# Fitting a helical minibinder to a DUF3577 protein

A binder that lies across β-strands must cover their nonpolar side chains while accommodating the charged and polar groups beside them. The site on this target, a DUF3577 domain-containing protein from Pseudomonadota, poses that problem: aliphatic and aromatic residues share the surface with a lysine and a loop bearing an aspartate.

Target sequence: MSESSQASSPSSFFNLHVEGVGYLNRVRTVKPKKGQEFLACTVAALRGSDSDVSYTKFDCRVSGADAQAIVKRLENDVAADKAVIIGFRIADIYPEMFTFEKGDRKGQPGVSIKGRLLRIKFAKVNGEPIDVPQPARAEERESVPF

Starting 70-residue minibinder: DFIQNMQLRGVANELARVVREMREEGVTPETARDARQLILLAETFLEYFNITRRLRRYTERVIRQARALL

Predicted complex (target, then binder):
């Protein structure tokens, strides 16, 4: 039985991917009425231009095995309100309406962009890098310029 | 690294705007938090991506200015 069999298997998900840099927030375990519990988080992704910087929030299910391990390691840091910055790949994004349940906007509609957090490329906690395992092929890609 | 340089320029410019605000109107808890978050983000880009020499020097200068106020 090979670990790579899942990576090489036909996927039931399409390849709609987004990548970027942003903050990791609201790490939590979700216990749905049906199915197994899963890790969830919010990614506040840097967006805009060099003259107009802002963030887009993604409400993610953590899907990749490596990403799950990293997010689990970071859960306490996020809960302690430390600044956690990640490089990420998110897949399968879609909008979902909700109603604010607290605060000044209580009762008002909002929109959440949902997705699957597939990969964390690097991570820092309050400015300090943490060890993020790279896929085996990442070492073979070190000569490729960004 | 063209895109990452653009992203860092945006972050550094925003930090510079926060620095000007702090100098002109004083440091508040909100501007201090904004500055600290932007510093960490800027340093992340400097660490993980290949940034031009000019942008690195500019960014490092703005970070020093912000830290002097914090």
């Amino acid at each position: 039985m090979s670990e790579s069999s899942q990576a090489s298997s036909p996927s039931s998900f399409f390849n709609l991917h987004v990548e970027g840099v942003g903050y990791l927030n609201r790490v939590r375990t979700v216990k749905p009425k049906k199915g197994q519990e899963f890790l969830a988080c919010t990614v506040a992704a840097l967006r805009g231009s060099d003259s107009d910087v802002s963030y887009t929030k993604f409400d993610c299910r953590v899907s990749g095995a490596d990403a799950q391990a990293i997010v689990k390691r970071l859960e306490n840091d996020v809960a302690a309100d430390k600044a956690v910055i990640i490089g990420f790949r998110i897949a399968d994004i879609y909008p979902e309406m909700f109603t604010f349940e607290k605060g000044d906007r209580k009762g008002q509609p909002g929109v959440s962009i949902k997705g699957r957090l597939l990969r964390i490329k690097f991570a820092k906690v309050n400015g300090e890098p943490i060890d993020v395992p790279q896929p085996a092929r990442a070492e073979e890609r070190e000569s490729v310029p960004f | 690294d063209f895109i990452q340089n653009m992203q860092l320029r945006g972050v550094a410019n925003e930090l510079a705007r926060v620095v000007r605000e702090m100098r002109e109107e004083g440091v508040t808890p909100e501007t201090a938090r904004d500055a600290r978050q932007l510093i960490l983000l800027a340093e992340t880009f400097l660490e993980y991506f290949n940034i031009t020499r000019r942008l690195r020097r500019y960014t490092e200068r703005v970070i020093r200015q912000a830290r002097a106020l914090l």

All structures and binding effects described here are computed, and none has been tested experimentally. Each round edits the template, meaning the best design so far. Target residues are labeled as such, and all others belong to the binder.

## Round 1: I3P/G10I/Q37M

I3P/G10I/Q37M is predicted to impair binding greatly. In the template, Q37 on helix 2 meets target Y23 and forms a backbone hydrogen bond with it. On helix 1, G10 grazes target S49, D50 and V53, while I3 has no stable contact. The variant cannot be placed reliably, so the cause is unresolved.

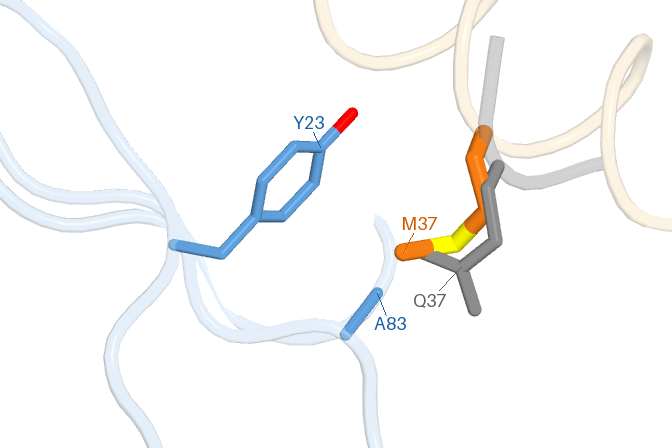
Q37M is shown with the old side chain gray, the new one orange, and target Y23 and A83 blue. In every panel, a dashed line is a polar contact in that particular model; the text goes by what most predictions agree on, which may be fewer bonds.

## Round 2: L40A/L41M/F49Q

L40A/L41M/F49Q is expected to be a much weaker binder, and its binding mode is uncertain. L40 is peripheral, but L41 rests on target L46 and I85, and the loop residue F49 covers target V21 and F122. Disturbing this nonpolar cover is a plausible cause.

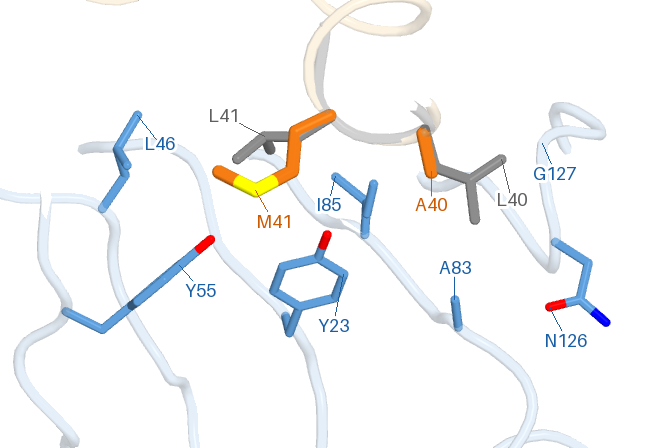
L41M and L40A are overlaid on the template's pose near target L46, I85 and N126.

## Round 3: F45N/Y48F/F49H

Predicted binding falls sharply with F45N/Y48F/F49H, and no convincing complex emerges. Template residues F45, Y48 and F49 together cover target V21, L46, F122 and K124. Asparagine and histidine probably suit this largely nonpolar surface poorly, although the effect of removing the Y48 hydroxyl cannot be separated.

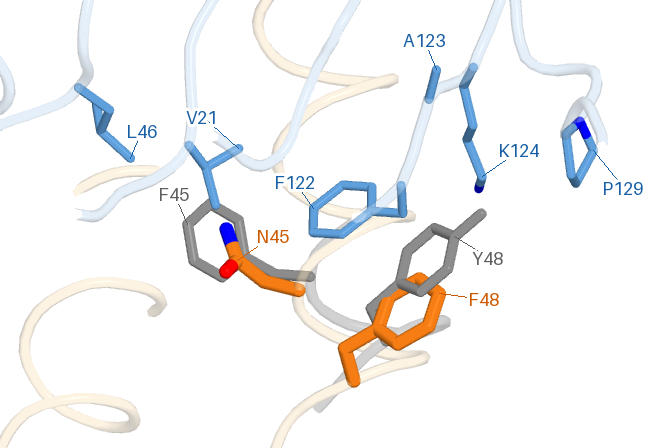
Y48F and F45N appear with target V21, L46, F122 and K124.

## Round 4: F2M/Q37R/L41N

F2M/Q37R/L41N is predicted to impair binding severely, leaving the binder's position undefined. F2 has no lasting contact, whereas Q37 meets target Y23 and L41 meets target L46 and I85. An amide at 41 may lose its water without finding new hydrogen-bond partners.

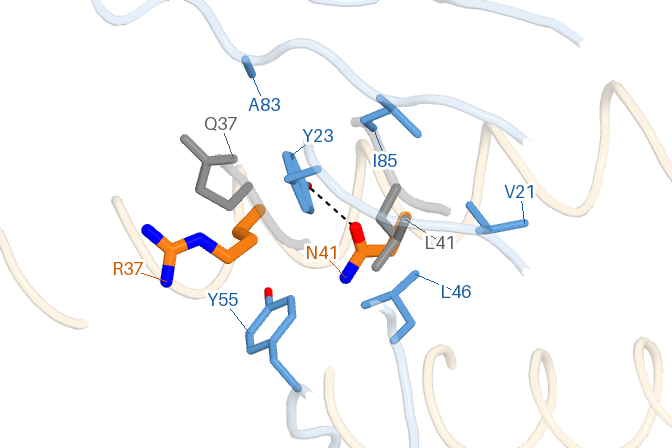
L41N and Q37R are drawn with target Y23, L46 and I85.

## Round 5: I3P/D34E/Q37M

I3P/D34E/Q37M is predicted to improve binding and becomes the template. M37 keeps the packing and backbone hydrogen bond with target Y23, and its flexible nonpolar chain also reaches target A83. That may explain the gain, but P3 and E34, which lack steady contacts, could act indirectly. Comparison with round 1 casts suspicion on G10I, although D34E also differs.

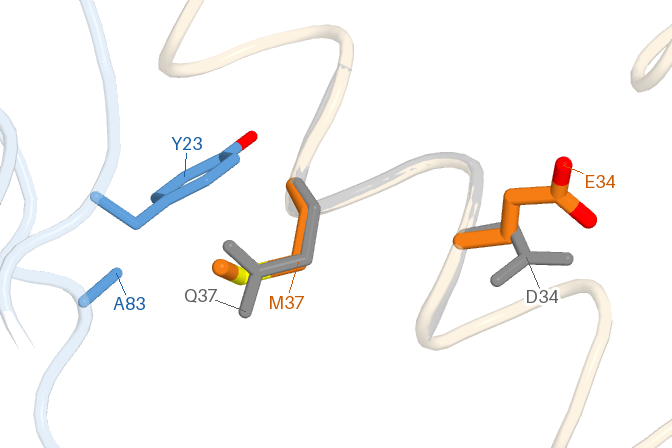
Q37M and D34E appear with target Y23 and A83.

## Round 6: E14F

E14F is expected to give a much weaker binder. E14, on helix 1, has no persistent target contact, and the variant yields no dependable complex. The contacts do not explain the loss.

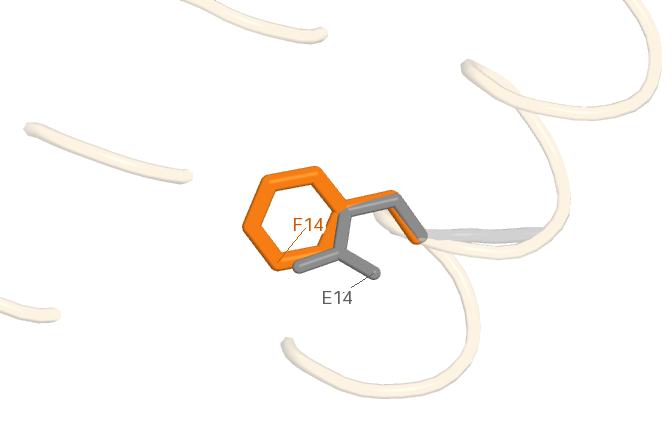
E14F is shown with no target residue close enough to draw.

## Round 7: R33Y

R33Y is predicted to impair binding greatly. Neither side chain at this helix 2 position engages the target steadily, so the interface offers no explanation.

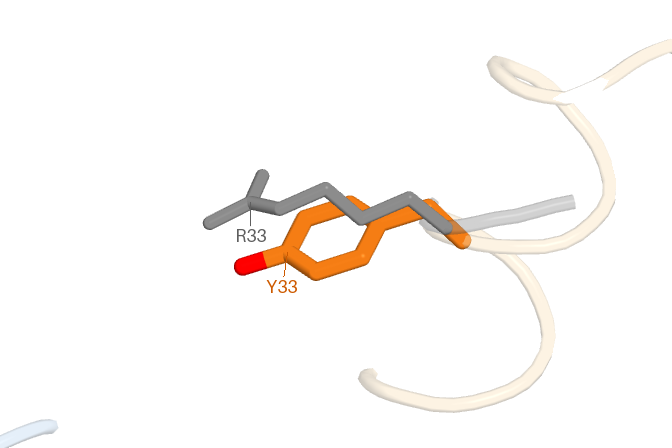
R33Y appears without target residues, none being near enough.

## Round 8: R9K/L40V/E47F

With R9K/L40V/E47F, expected binding is far weaker and the orientation uncertain. In the template, R9 forms a salt bridge with target D50, E47 forms one with target K124, and L40 touches target N126. Lysine preserves the charge at 9, but phenylalanine removes it at 47, one possible contributor.

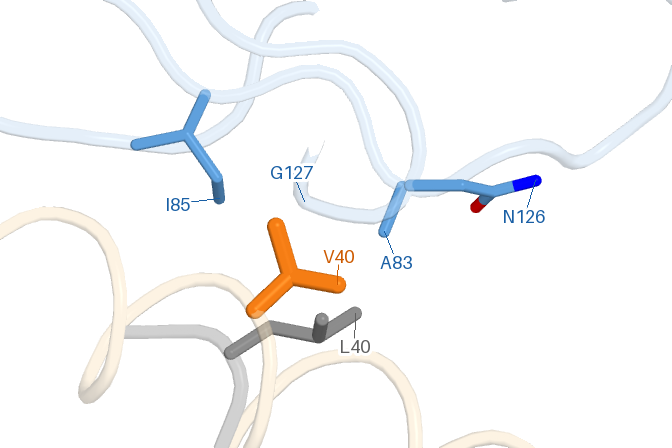
L40V is shown near target A83, I85 and N126.

## Round 9: F45Y

F45Y is predicted to impair binding severely. F45 touches target V21 and L46, whereas Y45 retains only the valine contact, and M37 loses target A83. The added hydroxyl may shift how helix 2 sits.

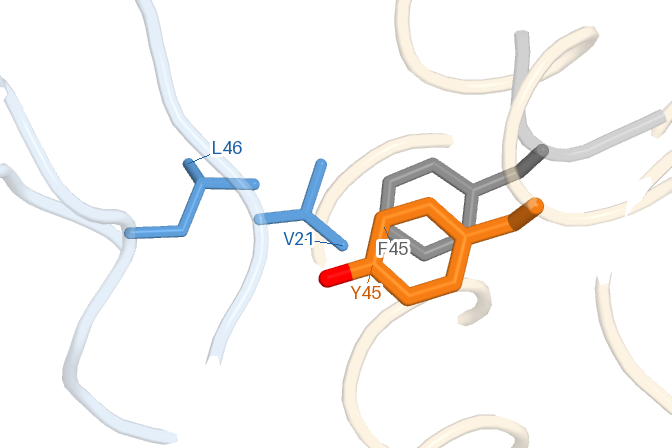
F45Y is drawn beside target V21 and L46.

## Round 10: M6D/G10D/F49W

M6D/G10D/F49W is expected to be a far weaker binder, with no well-defined placement. M6 and G10 both skim target D50, so aspartates there could be repelled. Tryptophan may also crowd the space F49 occupies over target V21 and F122.

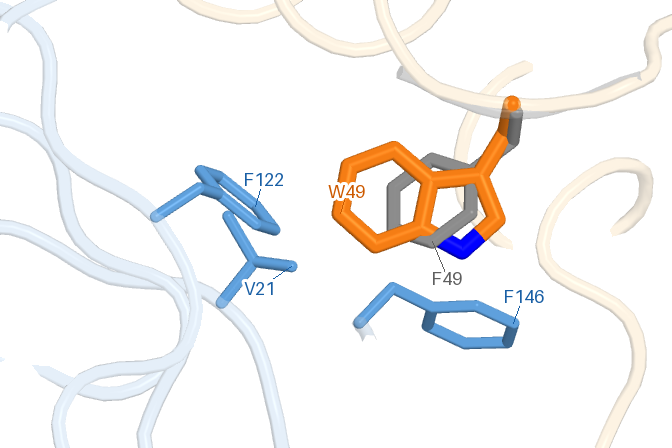
F49W is overlaid on the template's pose near target V21, F122 and F146.

## Round 11: E43K/F45L/E47D

E43K/F45L/E47D is predicted to impair binding. D47 preserves the salt bridge to target K124, but K43 places a like charge near that lysine. L45 keeps target V21 and loses target L46. Either repulsion or reduced packing could contribute.

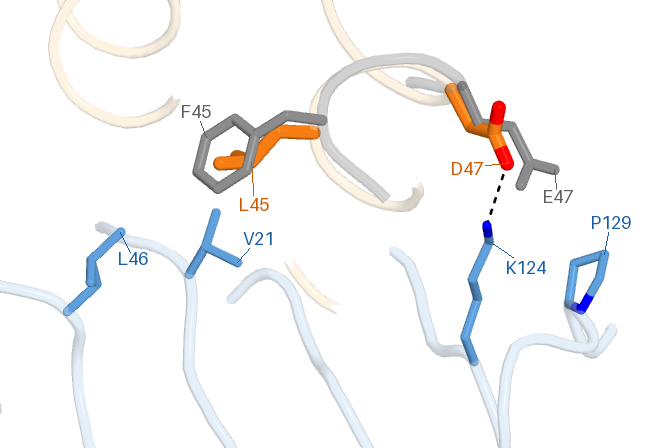
F45L and E47D appear with target V21, L46 and K124.

## Round 12: G10I

G10I alone causes a large drop in predicted binding. Isoleucine presses against target S49, D50 and V53, which glycine only brushed. However, R9 loses its packing against target D50, N13 its hydrogen bond to that residue's backbone, and V11 its contact with target L46. The added bulk seems to displace helix 1.

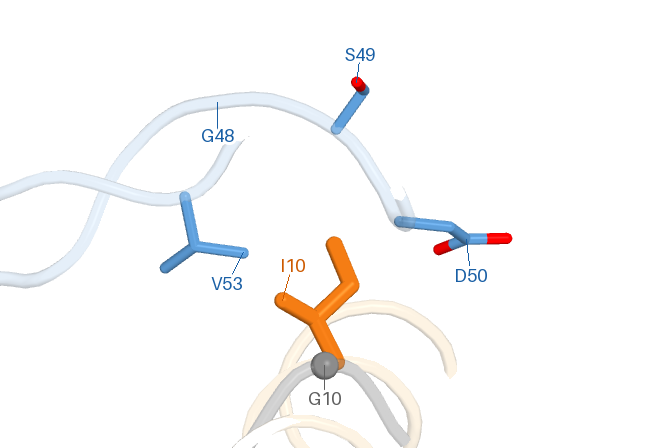
G10I is shown with target S49, D50 and V53.

## Round 13: G10I/E14F/F45Y

G10I/E14F/F45Y is expected to be a stronger binder and becomes the template, although each edit alone was strongly unfavorable. I10 brings the same gains and losses as in round 12, but F14 now covers target L46 and V53, and N13 touches and hydrogen-bonds to target D50. Y45 contacts target V21.

One interpretation is that I10 repositions helix 1 so that F14 can take over target L46, which V11 and residue 45 relinquish. Edits that share a surface need not have additive effects.

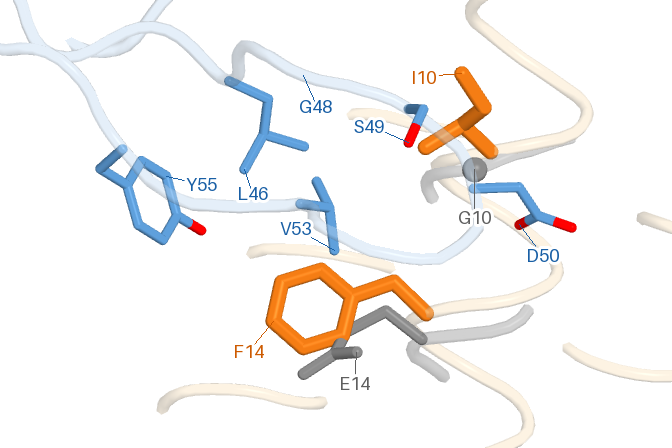
G10I and E14F are drawn with target L46, S49, D50 and V53.

## Round 14: R9Q/N13Q/L38Q

R9Q/N13Q/L38Q is predicted to impair binding. Q38 gains a hydrogen bond to target Y55, which M37 now also touches, but Q13 lacks the hydrogen bond to target D50. M37 loses target A83, and R33 loses a salt bridge that it makes with target D81 in this template. Position 9 remains disengaged. The losses apparently outweigh the gains.

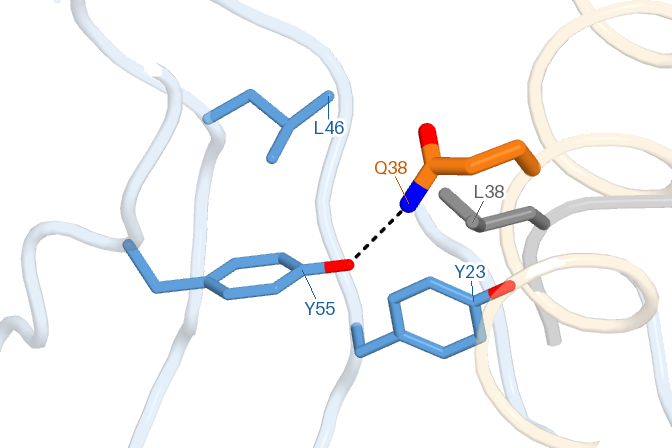
L38Q appears with target Y23, L46 and Y55.

## Round 15: V11T/R17K/Y45E

A much weaker binder is expected from V11T/R17K/Y45E, whose complex is poorly defined. V11 and R17 make only glancing contacts, while Y45 lies against target V21. Placing a carboxylate on that valine is the likeliest problem.

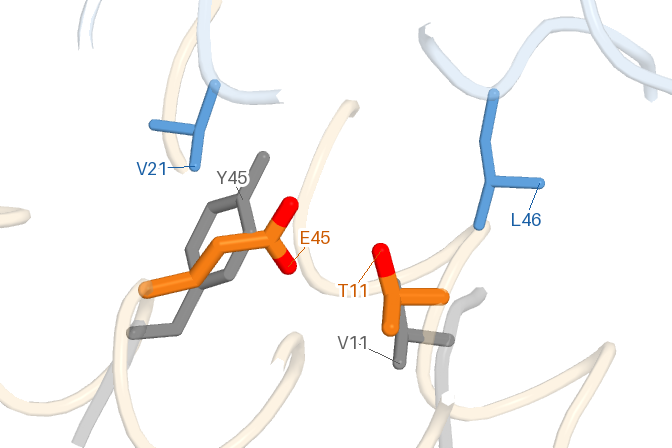
Y45E and V11T are shown with target V21 and L46.

## Round 16: R17N/L41M/F49V

R17N/L41M/F49V is predicted to impair binding greatly and gives no trustworthy arrangement. In the template, R17 is marginal, L41 meets target Y23 and I85, and F49 meets target V21. As in round 2, L41M accompanies loss of the ring at 49, so their effects remain entangled.

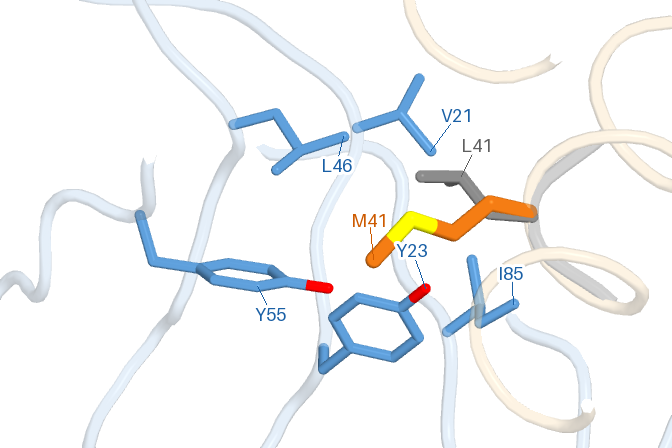
L41M is overlaid on the template's pose near target Y23, L46 and I85.

## Round 17: R33Y

R33Y is now predicted to improve binding and joins the template. Tyrosine gives up the salt bridge to target D81 and gains no stable contact, so the contacts do not account for the benefit. The contrast with round 7 shows that an edit's effect depends on the surrounding sequence.

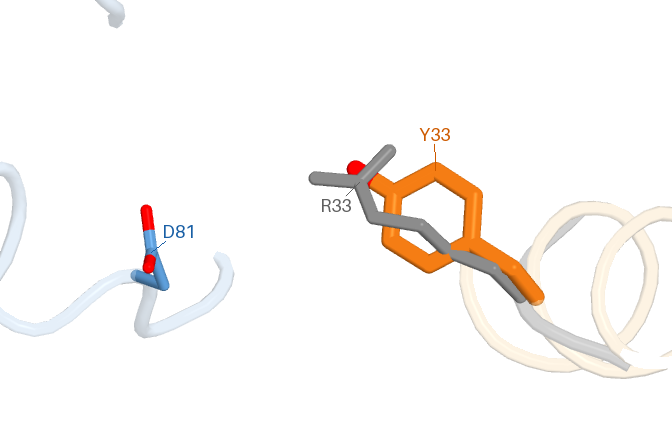
R33Y is drawn with target D81.

## Round 18: L38Y

L38Y is expected to weaken binding greatly. Like leucine, tyrosine only brushes target Y23, L46 and Y55. Meanwhile I10 loses target V53, F14 loses target L46, and R17 loses the hydrogen bond it now makes to the backbone of target D50. The larger ring may push helix 1 out of position.

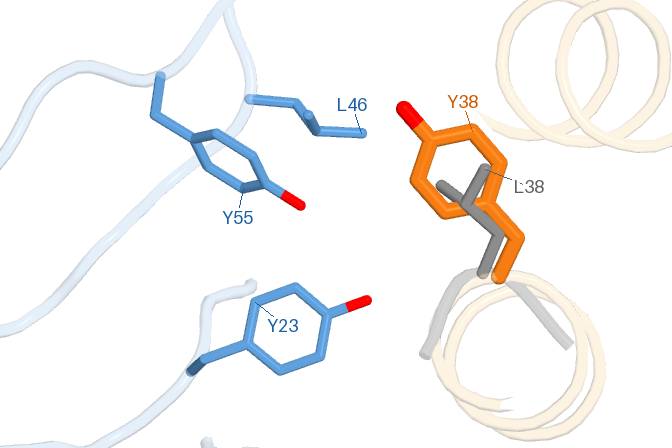
L38Y is shown near target Y23, L46 and Y55.

## Round 19: F14H/L41H/T44Q

F14H/L41H/T44Q is predicted to impair binding severely, with no reliable fit. In the template, F14 covers target L46 and V53, L41 spans target V21, Y23, L46 and I85, and T44 sits against target I85, F122 and K124. More polar side chains are probably costly to bury here.

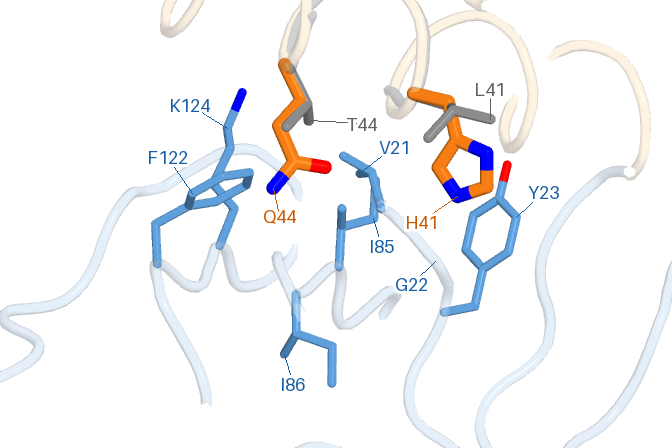
L41H and T44Q are overlaid on the template's pose near target Y23, I85, F122 and K124.

## The final design: I3P/G10I/E14F/R33Y/D34E/Q37M/F45Y

The best design is the round 17 template, which carries the edits of rounds 5, 13 and 17. It is expected to be a much stronger binder than the start, and its interface is modeled with confidence.

Final sequence: DFPQNMQLRIVANFLARVVREMREEGVTPETAYEARMLILLAETYLEYFNITRRLRRYTERVIRQARALL

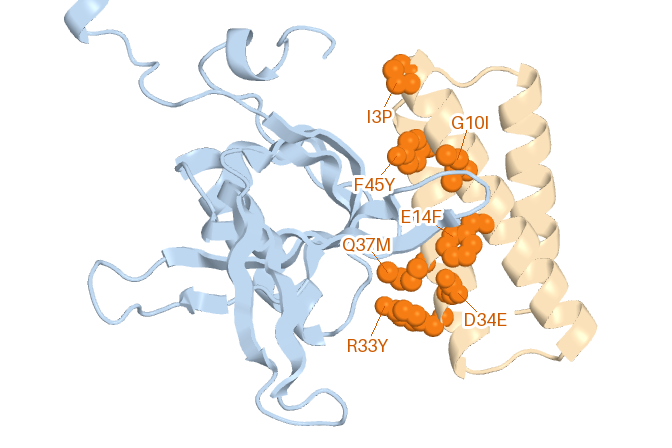
The final complex shows the target in pale blue, the binder in pale orange and the changed side chains as orange spheres.

## What this target wants from a binder

The predictions favor nonpolar cover over the target's strands. Helix 2 supplies leucine at 41 in the center, methionine at 37 against target Y23 and A83, and a compact threonine at 44. Aromatic rings at 45, 48 and the loop position 49 cover target V21 and F122. On helix 1, isoleucine at 10 and phenylalanine at 14 extend the cover over target V53 and L46, but were favored only when introduced together with tyrosine at 45.

Polar partners complete the edges: an acidic side chain at 47 pairs with target K124, while N13 and R17 hydrogen-bond to target D50.

The predictions disfavor a bulky ring at 38. They also argue against polar or charged replacements for the nonpolar cover at 14, 41, 45 and 49, and against acids near target D50, although that evidence comes from combined edits. Because several effects reverse with context, an edit rejected on one template can merit another test when the sequence changes.